# Side-chain swaps in a nanobody against a bacterial antitoxin

The surface covered by the binder was a helical face of a ribbon-helix-helix antitoxin from Eubacteriales, where nonpolar side chains lay interspersed with polar and charged ones. The binder was a nanobody of 117 residues. All structures and binding effects described here were computed, and none was measured.

Target sequence: MSTLTVSKERLNFTVDLLITMVVEELAKETGKDYKEVLMDFLTSKTGKALYDDSNGLWHNGPSYIADMYIDEKNHLQK

Starting nanobody: QVQLVESGGGLVQAGDSLRLSCAASGRTFSILLAGWFRQAPGKERERVASIWVEIGLPDYADSVKGRFTISRDNAKRTLYLQMNTLKPEDTAVYYCAALVSGQSLYWGQGTQVTVSS

Co-folded model of the target and the binder:
């Protein structure tokens, strides 16, 4: 068993906590229902990228991640 | 403020089942993410199971998949952990944790689960 397996369990929980902070921020800013924002975020490219251990994205704060998500959504709506 | 109180721990034999409960009390708005953690002597606290409370989406540590089930009763503001096919290596103090909207992550005091062979 590699250290990646142990790190992945801790990464996943850390990412879960970060996501709650991001989604709460997005819901406040947009006025949208938390449940809707959470489901949209979890299926977004930004949300999925947080679980990718190789990119280090989870080291960033909630506002940085929220901005990434908003940018992603703006490009999709164009 | 939120207080979390675990119950349901005890001494059981390998192969037995236990159901842990975690009741939330105090003034709360909503719980976003909740989970169960455990800490065995000399080891770090580790996640056992978590759940996105509003959408009911659970996740489990590999060591407990298929044996443990996390659930909640929002009306009673209670989180459950059903532990089936218990093994001696499941022996630990079990803690519940909850992330409350607009607030911090809260921890319970823990309940002891001891599984003898």
């Amino acid at each position: 068993m590699s250290t990646l397996t142990v790190s992945k369990e801790r990464l996943n929980f850390t990412v879960d906590l970060l996501i709650t902070m991001v989604v709460e921020e997005l819901a406040k800013e947009t006025g949208k229902d938390y449940k809707e924002v959470l489901m949209d975020f979890l299926t977004s490219k930004t949300g999925k990228a947080l679980y990718d251990d190789s990119n280090g994205l989870w080291h960033n704060g909630p506002s940085y991640i929220a901005d990434m998500y908003i940018d992603e959504k703006n490009h999709l709506q164009k | 403020q939120v207080q979390l109180v675990e119950s349901g721990g005890g001494l059981v034999q390998a192969g037995d089942s236990l159901r842990l409960s975690c009741a939330a009390s105090g003034r709360t708005f909503s719980i976003l993410l909740a989970g169960w953690f455990r800490q065995a002597p000399g080891k770090e606290r580790e996640r056992v199971a978590s759940i996105w409370v509003e959408i009911g989406l659970p996740d489990y540590a590999d060591s407990v998949k298929g044996r443990f089930t996390i659930s909640r009763d929002n009306a009673k503001r209670t989180l459950y952990l059903q532990m089936n096919t218990l093994k001696p290596e499941d022996t630990a103090v079990y803690y519940c944790a909850a992330l409350v909207s607009g607030q911090s992550l809260y921890w319970g005091q823990g309940t002891q689960v001891t599984v003898s062979s």

Residues were numbered sequentially along each chain, without an antibody numbering scheme. Every swap was in the nanobody, and target residues are marked as such. Each mutant was built from and compared with the reference, meaning the best design up to that point. The starting design was the first reference, and it could not be placed on the target with confidence.

## The CDR2 loop

The first mutant, I55R, replaced a branched nonpolar side chain in CDR2 with a long, positively charged one. Without a trustworthy starting pose, I55 had no known partners. The swap was predicted to diminish binding. The mutant's placement was also uncertain, so no contact could explain the loss.

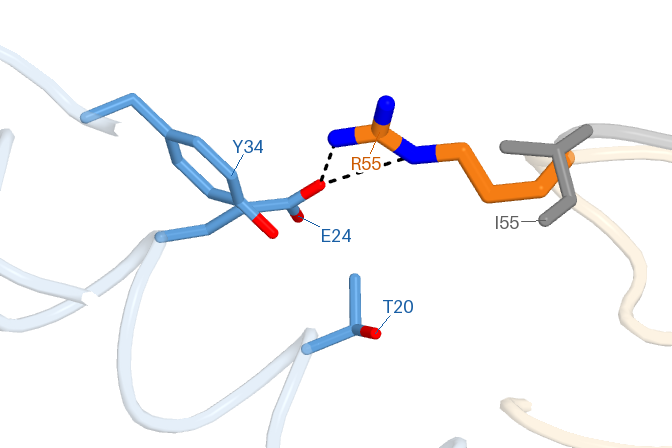
I55R near target T20, E24 and Y34, with the old binder laid onto the new pose, the old side chain gray, the new one orange and target residues blue. The close-ups each come from a single predicted structure, whose polar contacts are dashed; a bond that most other predictions lack is treated as absent in the text.

W52I exchanged the bulky tryptophan of the same loop, whose contacts were likewise unknown, for a smaller aliphatic residue. It was predicted to be harmless but no real help, and the starting design remained the reference. The nanobody still had no settled position on the target.

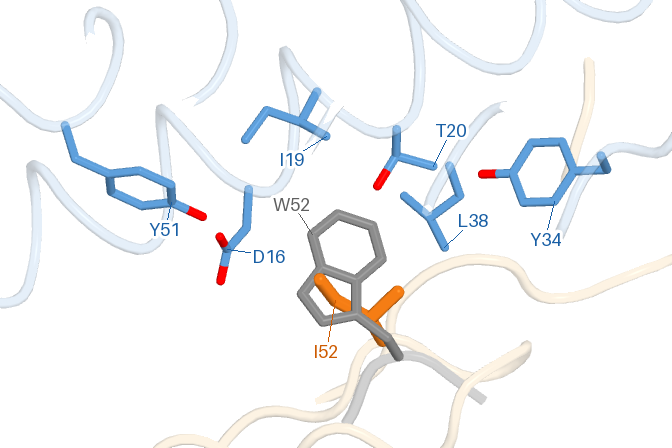
W52I with target D16, I19, T20, Y34, L38 and Y51.

W52V shortened that position further, to a side chain with one carbon fewer than isoleucine. Computed binding went down. No reliable pose emerged, although one possibility was that valine simply offered too little surface to bury.

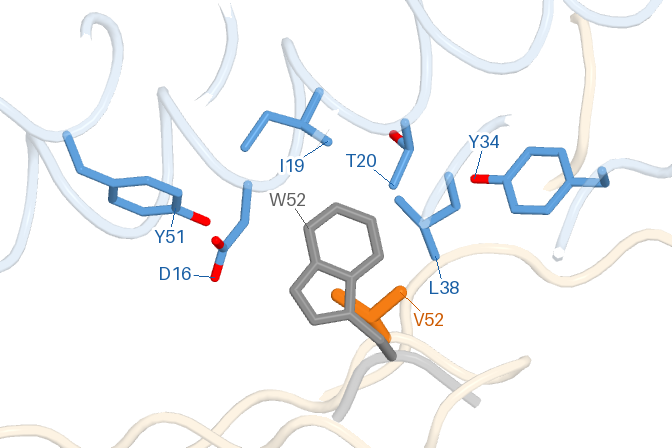
W52V with target D16, I19, T20, Y34, L38 and Y51.

W52N put a small polar amide in place of the tryptophan. The result was a predicted loss, again with no dependable placement. An amide is costly to bury unless it finds hydrogen-bond partners, but there were no contacts against which to check that idea.

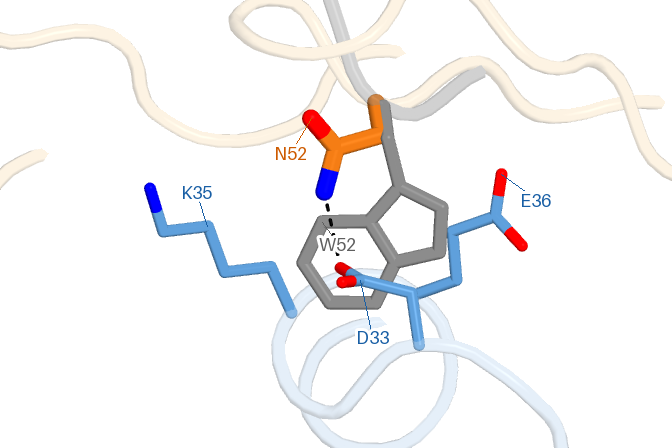
W52N near target D33, K35 and E36, with the old binder laid onto the new pose.

W52E and I55E together turned two hydrophobic CDR2 residues, both still without assigned partners, into negatively charged ones. The pair was predicted to be harmful. The pose remained unresolved, and the effect could not be divided between the swaps.

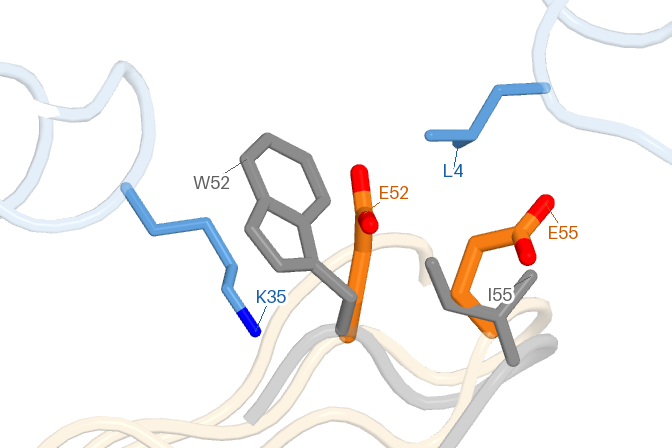
W52E and I55E near target L4 and K35, with the old binder laid onto the new pose.

W52F kept an aromatic side chain but traded the fused rings of tryptophan for a single ring. This was predicted to boost binding greatly, and the mutant became the reference. The nanobody now took up a well-defined position, with F52 packed against target D16, I19, L38 and L42.

Those residues came from two stretches of the target sequence and formed a largely nonpolar site with an acidic residue at its edge. Phenylalanine probably suited it in both shape and chemistry. Tryptophan may have been too wide, while the nonaromatic alternatives lacked a broad, flat hydrophobic face.

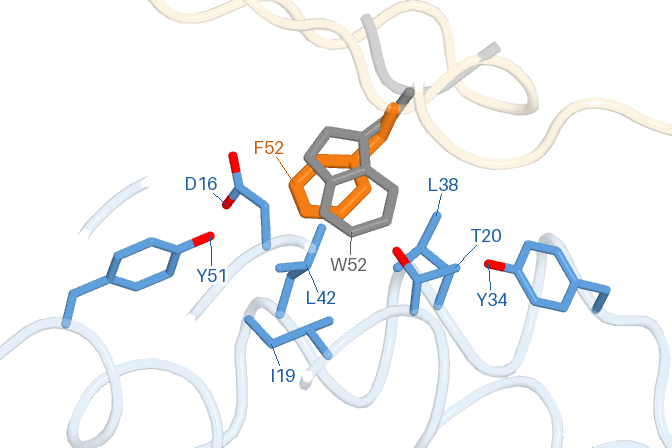
W52F with target D16, I19, T20, Y34, L38, L42 and Y51.

E54L removed a negative charge from a nearby CDR2 residue that had rested against target Y34. Computed binding was essentially unchanged, so the swap was not kept. L54 still lay against target Y34 and also reached target K35. Either side chain could apparently supply carbon atoms to meet the tyrosine, and the extra contact brought no evident benefit.

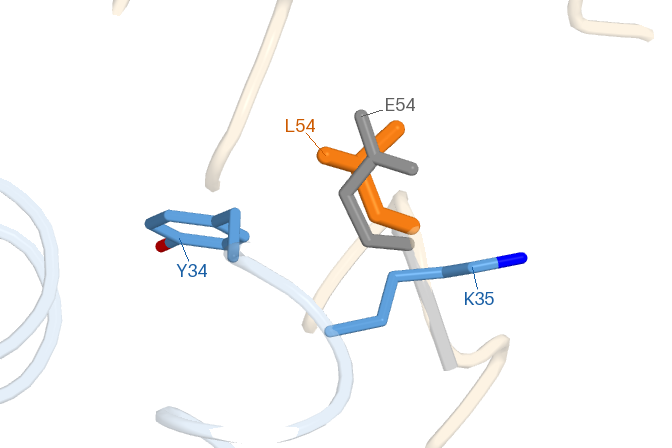
E54L with target Y34 and K35.

## The patches around target F13 and M39

L105D placed a short acid in CDR3 where leucine had packed against target F13. A large predicted loss followed. D105 made no lasting contact with the target, and in CDR2, F52 gained target T20 but lost target L42. Leucine had probably helped shield the target's aromatic ring from water, a job that a carboxylate does poorly.

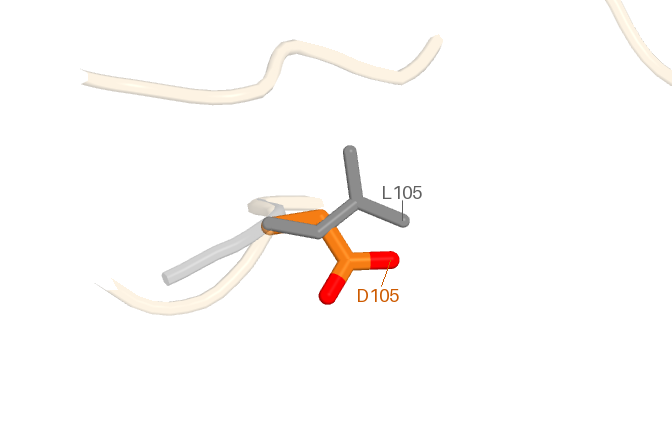
L105D, with the old binder laid onto the new pose and no target residue close enough to be drawn.

I55V and L57I made two conservative changes in CDR2. I55 had lain against target K35, L38 and M39, while L57 had only grazed target L42. Together the swaps were predicted to diminish binding sharply.

V55 kept the same partners, and I57 settled against target M39, so the contacts alone did not account for the drop. The shorter valine might have fitted less snugly, or the branch near the backbone of isoleucine might have altered the loop. Neither swap was tested alone.

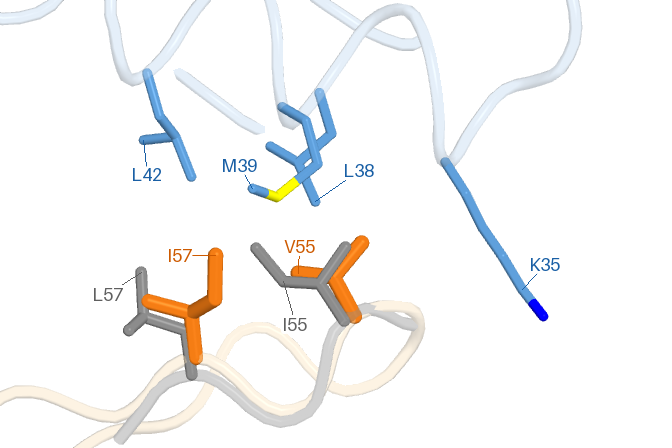
I55V and L57I with target K35, L38, M39 and L42.

## CDR1 and CDR3 along target L17, T20 and E24

S101P introduced proline at a CDR3 residue that had formed a hydrogen bond with target E24. Computed binding fell. P101 only brushed that glutamate, although the nanobody's L33 and F52 both picked up contact with target T20. Proline has neither a hydroxyl nor a backbone NH to donate, and it restricts the backbone, so either lost hydrogen bonding or a stiffer loop could have been responsible.

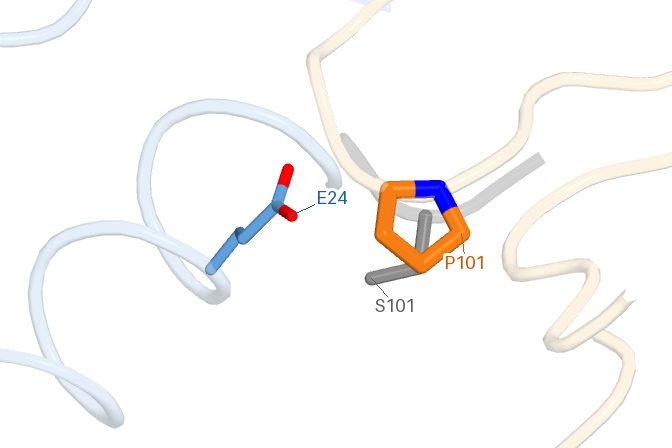
S101P with target E24.

L32W and F52L enlarged one side chain and shrank another. L32, in CDR1, had packed against target T20 and Y34, and F52 had occupied the site formed by target D16, I19, L38 and L42. The combination was predicted to be very harmful. The nanobody could no longer be positioned reliably. Crowding by tryptophan and looser packing by leucine were both plausible, but this mutant could not separate them.

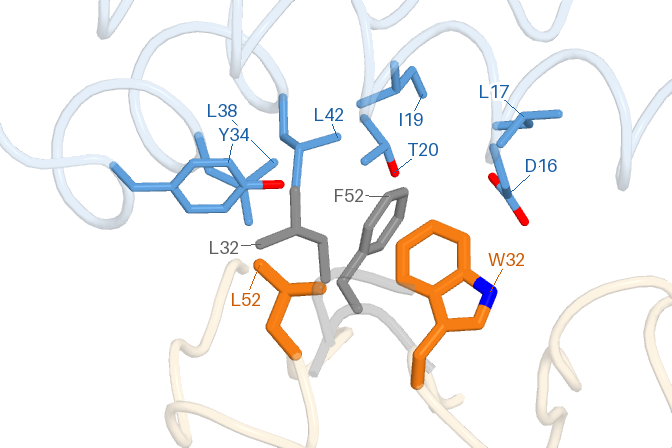
L32W and F52L with target D16, L17, I19, T20, Y34, L38 and L42.

L99P changed a CDR3 leucine that had rested on target L17 and T20. The swap was predicted to diminish binding. P99 retained only target L17, while the nanobody's L33 moved into contact with target T20 and S101 lost its hydrogen bond to target E24. Proline may have forced an unfavorable shape on the loop.

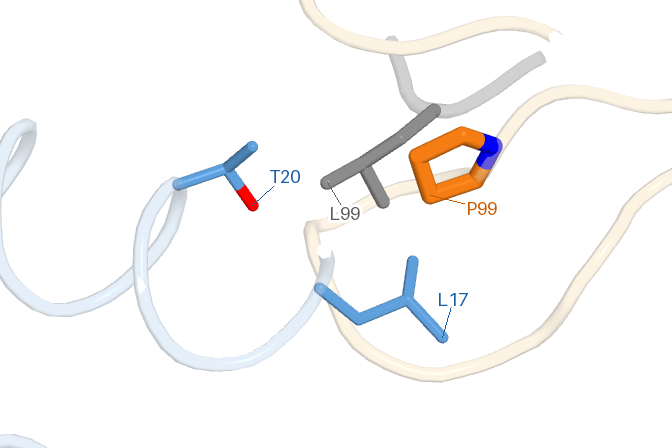
L99P with target L17 and T20.

L99V and Q103G trimmed two CDR3 side chains: the leucine on target L17 and T20, and a glutamine with no stable target contact. Computed binding went up, and this mutant became the reference, carrying both swaps along with W52F.

V99 kept target L17, and G103 lightly touched target L17, M21 and E24. As with L99P, the nanobody's L33 gained target T20 and S101 lost its hydrogen bond. Because the same rearrangements had accompanied both a predicted loss and a predicted gain, they could not explain either by themselves. The smaller side chains and glycine's flexibility may have let CDR3 lie more comfortably along the helix, though neither swap could be credited alone.

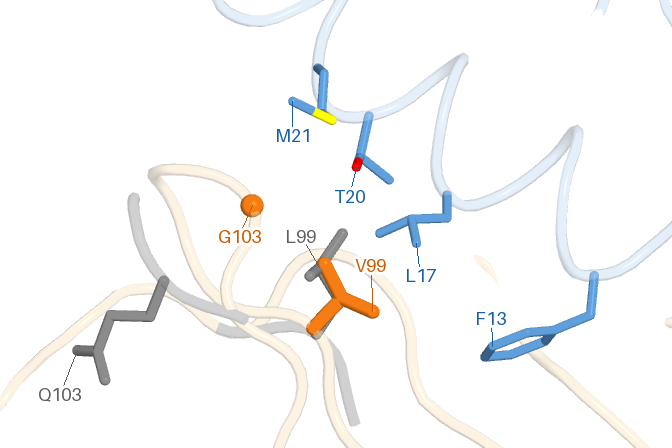
L99V and Q103G with target F13, L17, T20 and M21.

## The surface around target L38

I55Y and V99I added bulk in two loops. I55 had packed against target K35, L38 and M39, and V99 against target L17. The outcome was a large predicted loss, and the pose became uncertain. Tyrosine was the more drastic change and may not have fitted beside the helix, but a contribution from isoleucine could not be excluded.

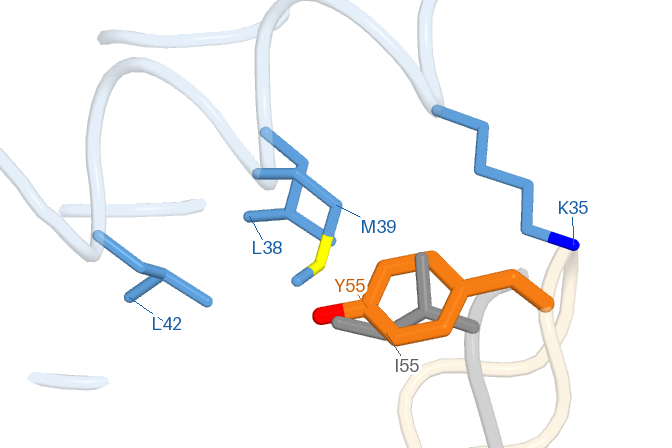
I55Y with target K35, L38, M39 and L42.

F52R put a positive charge in place of the ring, which in this reference touched target D16, I19, T20, L38 and L42. Computed binding dropped steeply.

R52 formed a salt bridge with target D16 and hydrogen bonds to that residue's backbone and to target T20, while still packing on target I19 and L38. However, it no longer reached target L42, and the nanobody's L33 lost target F13, L17 and T20. The new polar bonds probably could not repay the cost of burying a charge and disturbing the neighboring hydrophobic packing.

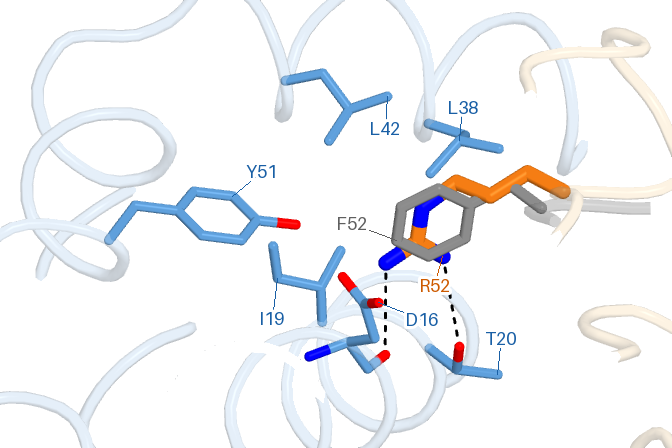
F52R with target D16, I19, T20, L38, L42 and Y51.

F52L, this time on its own, replaced the same ring with a smaller side chain that was still nonpolar. It was predicted to be harmful, though less so than arginine. L52 kept target D16 and L42 but lost target I19, T20 and L38, and the nanobody's L33 also lost target T20.

Farther away, the nanobody's R47 exchanged its salt bridge with target E9 for a hydrogen bond to that residue's backbone, and its D59 gained a hydrogen bond to target N12. Hydrophobicity alone seemed insufficient at position 52, probably because leucine could not span the site as phenylalanine did.

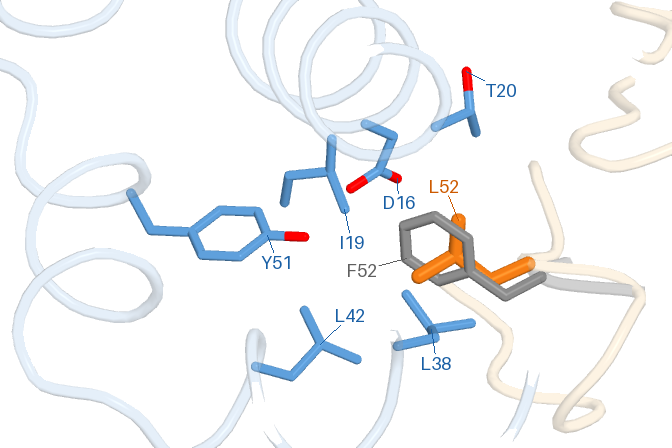
F52L with target D16, I19, T20, L38, L42 and Y51.

## What the target wanted from a binder

The best design carried W52F, L99V and Q103G. It had a confidently modelled interface and a large predicted gain in binding over the start.

Final nanobody: QVQLVESGGGLVQAGDSLRLSCAASGRTFSILLAGWFRQAPGKERERVASIFVEIGLPDYADSVKGRFTISRDNAKRTLYLQMNTLKPEDTAVYYCAAVVSGGSLYWGQGTQVTVSS

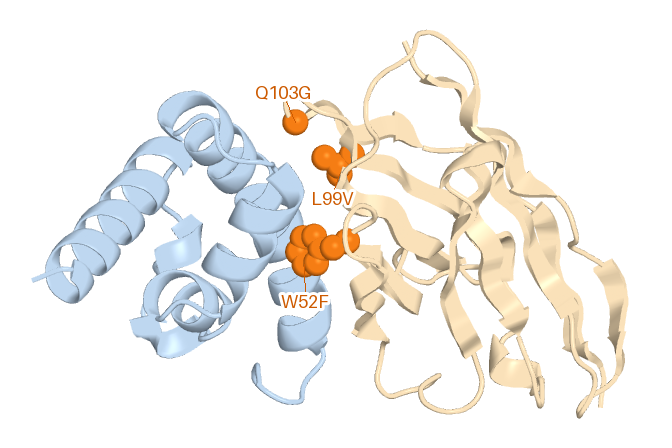
The whole final complex, with the target pale blue, the binder pale orange and the side chains that differ from the start shown as orange spheres.

Above all, the predictions favored phenylalanine at nanobody position 52, against target D16, I19, T20, L38 and L42. They also favored a nonpolar residue at 105, where leucine covered target F13 together with the nanobody's L33, F37 and S50. I55 on target K35, L38 and M39, and L32 on target T20, E24 and Y34, looked worth keeping, although the evidence came mostly from paired swaps. Position 54 accepted either glutamate or leucine.

In CDR3, the predictions favored the compact pairing of V99 on target L17 with glycine at 103, in a loop where the G102 backbone formed a hydrogen bond to target E24. The framework supplied salt bridges from R47 to target E9 and from D62 to target K8, and A61 also packed on target E9, but none of these residues was swapped.

The predictions argued against charge at 52, 55 or 105, proline at 99 or 101, and either a larger ring or a smaller side chain in place of F52. They favored nonpolar side chains closely matched in shape to the target's helices, with the salt bridges kept toward the edge of the interface.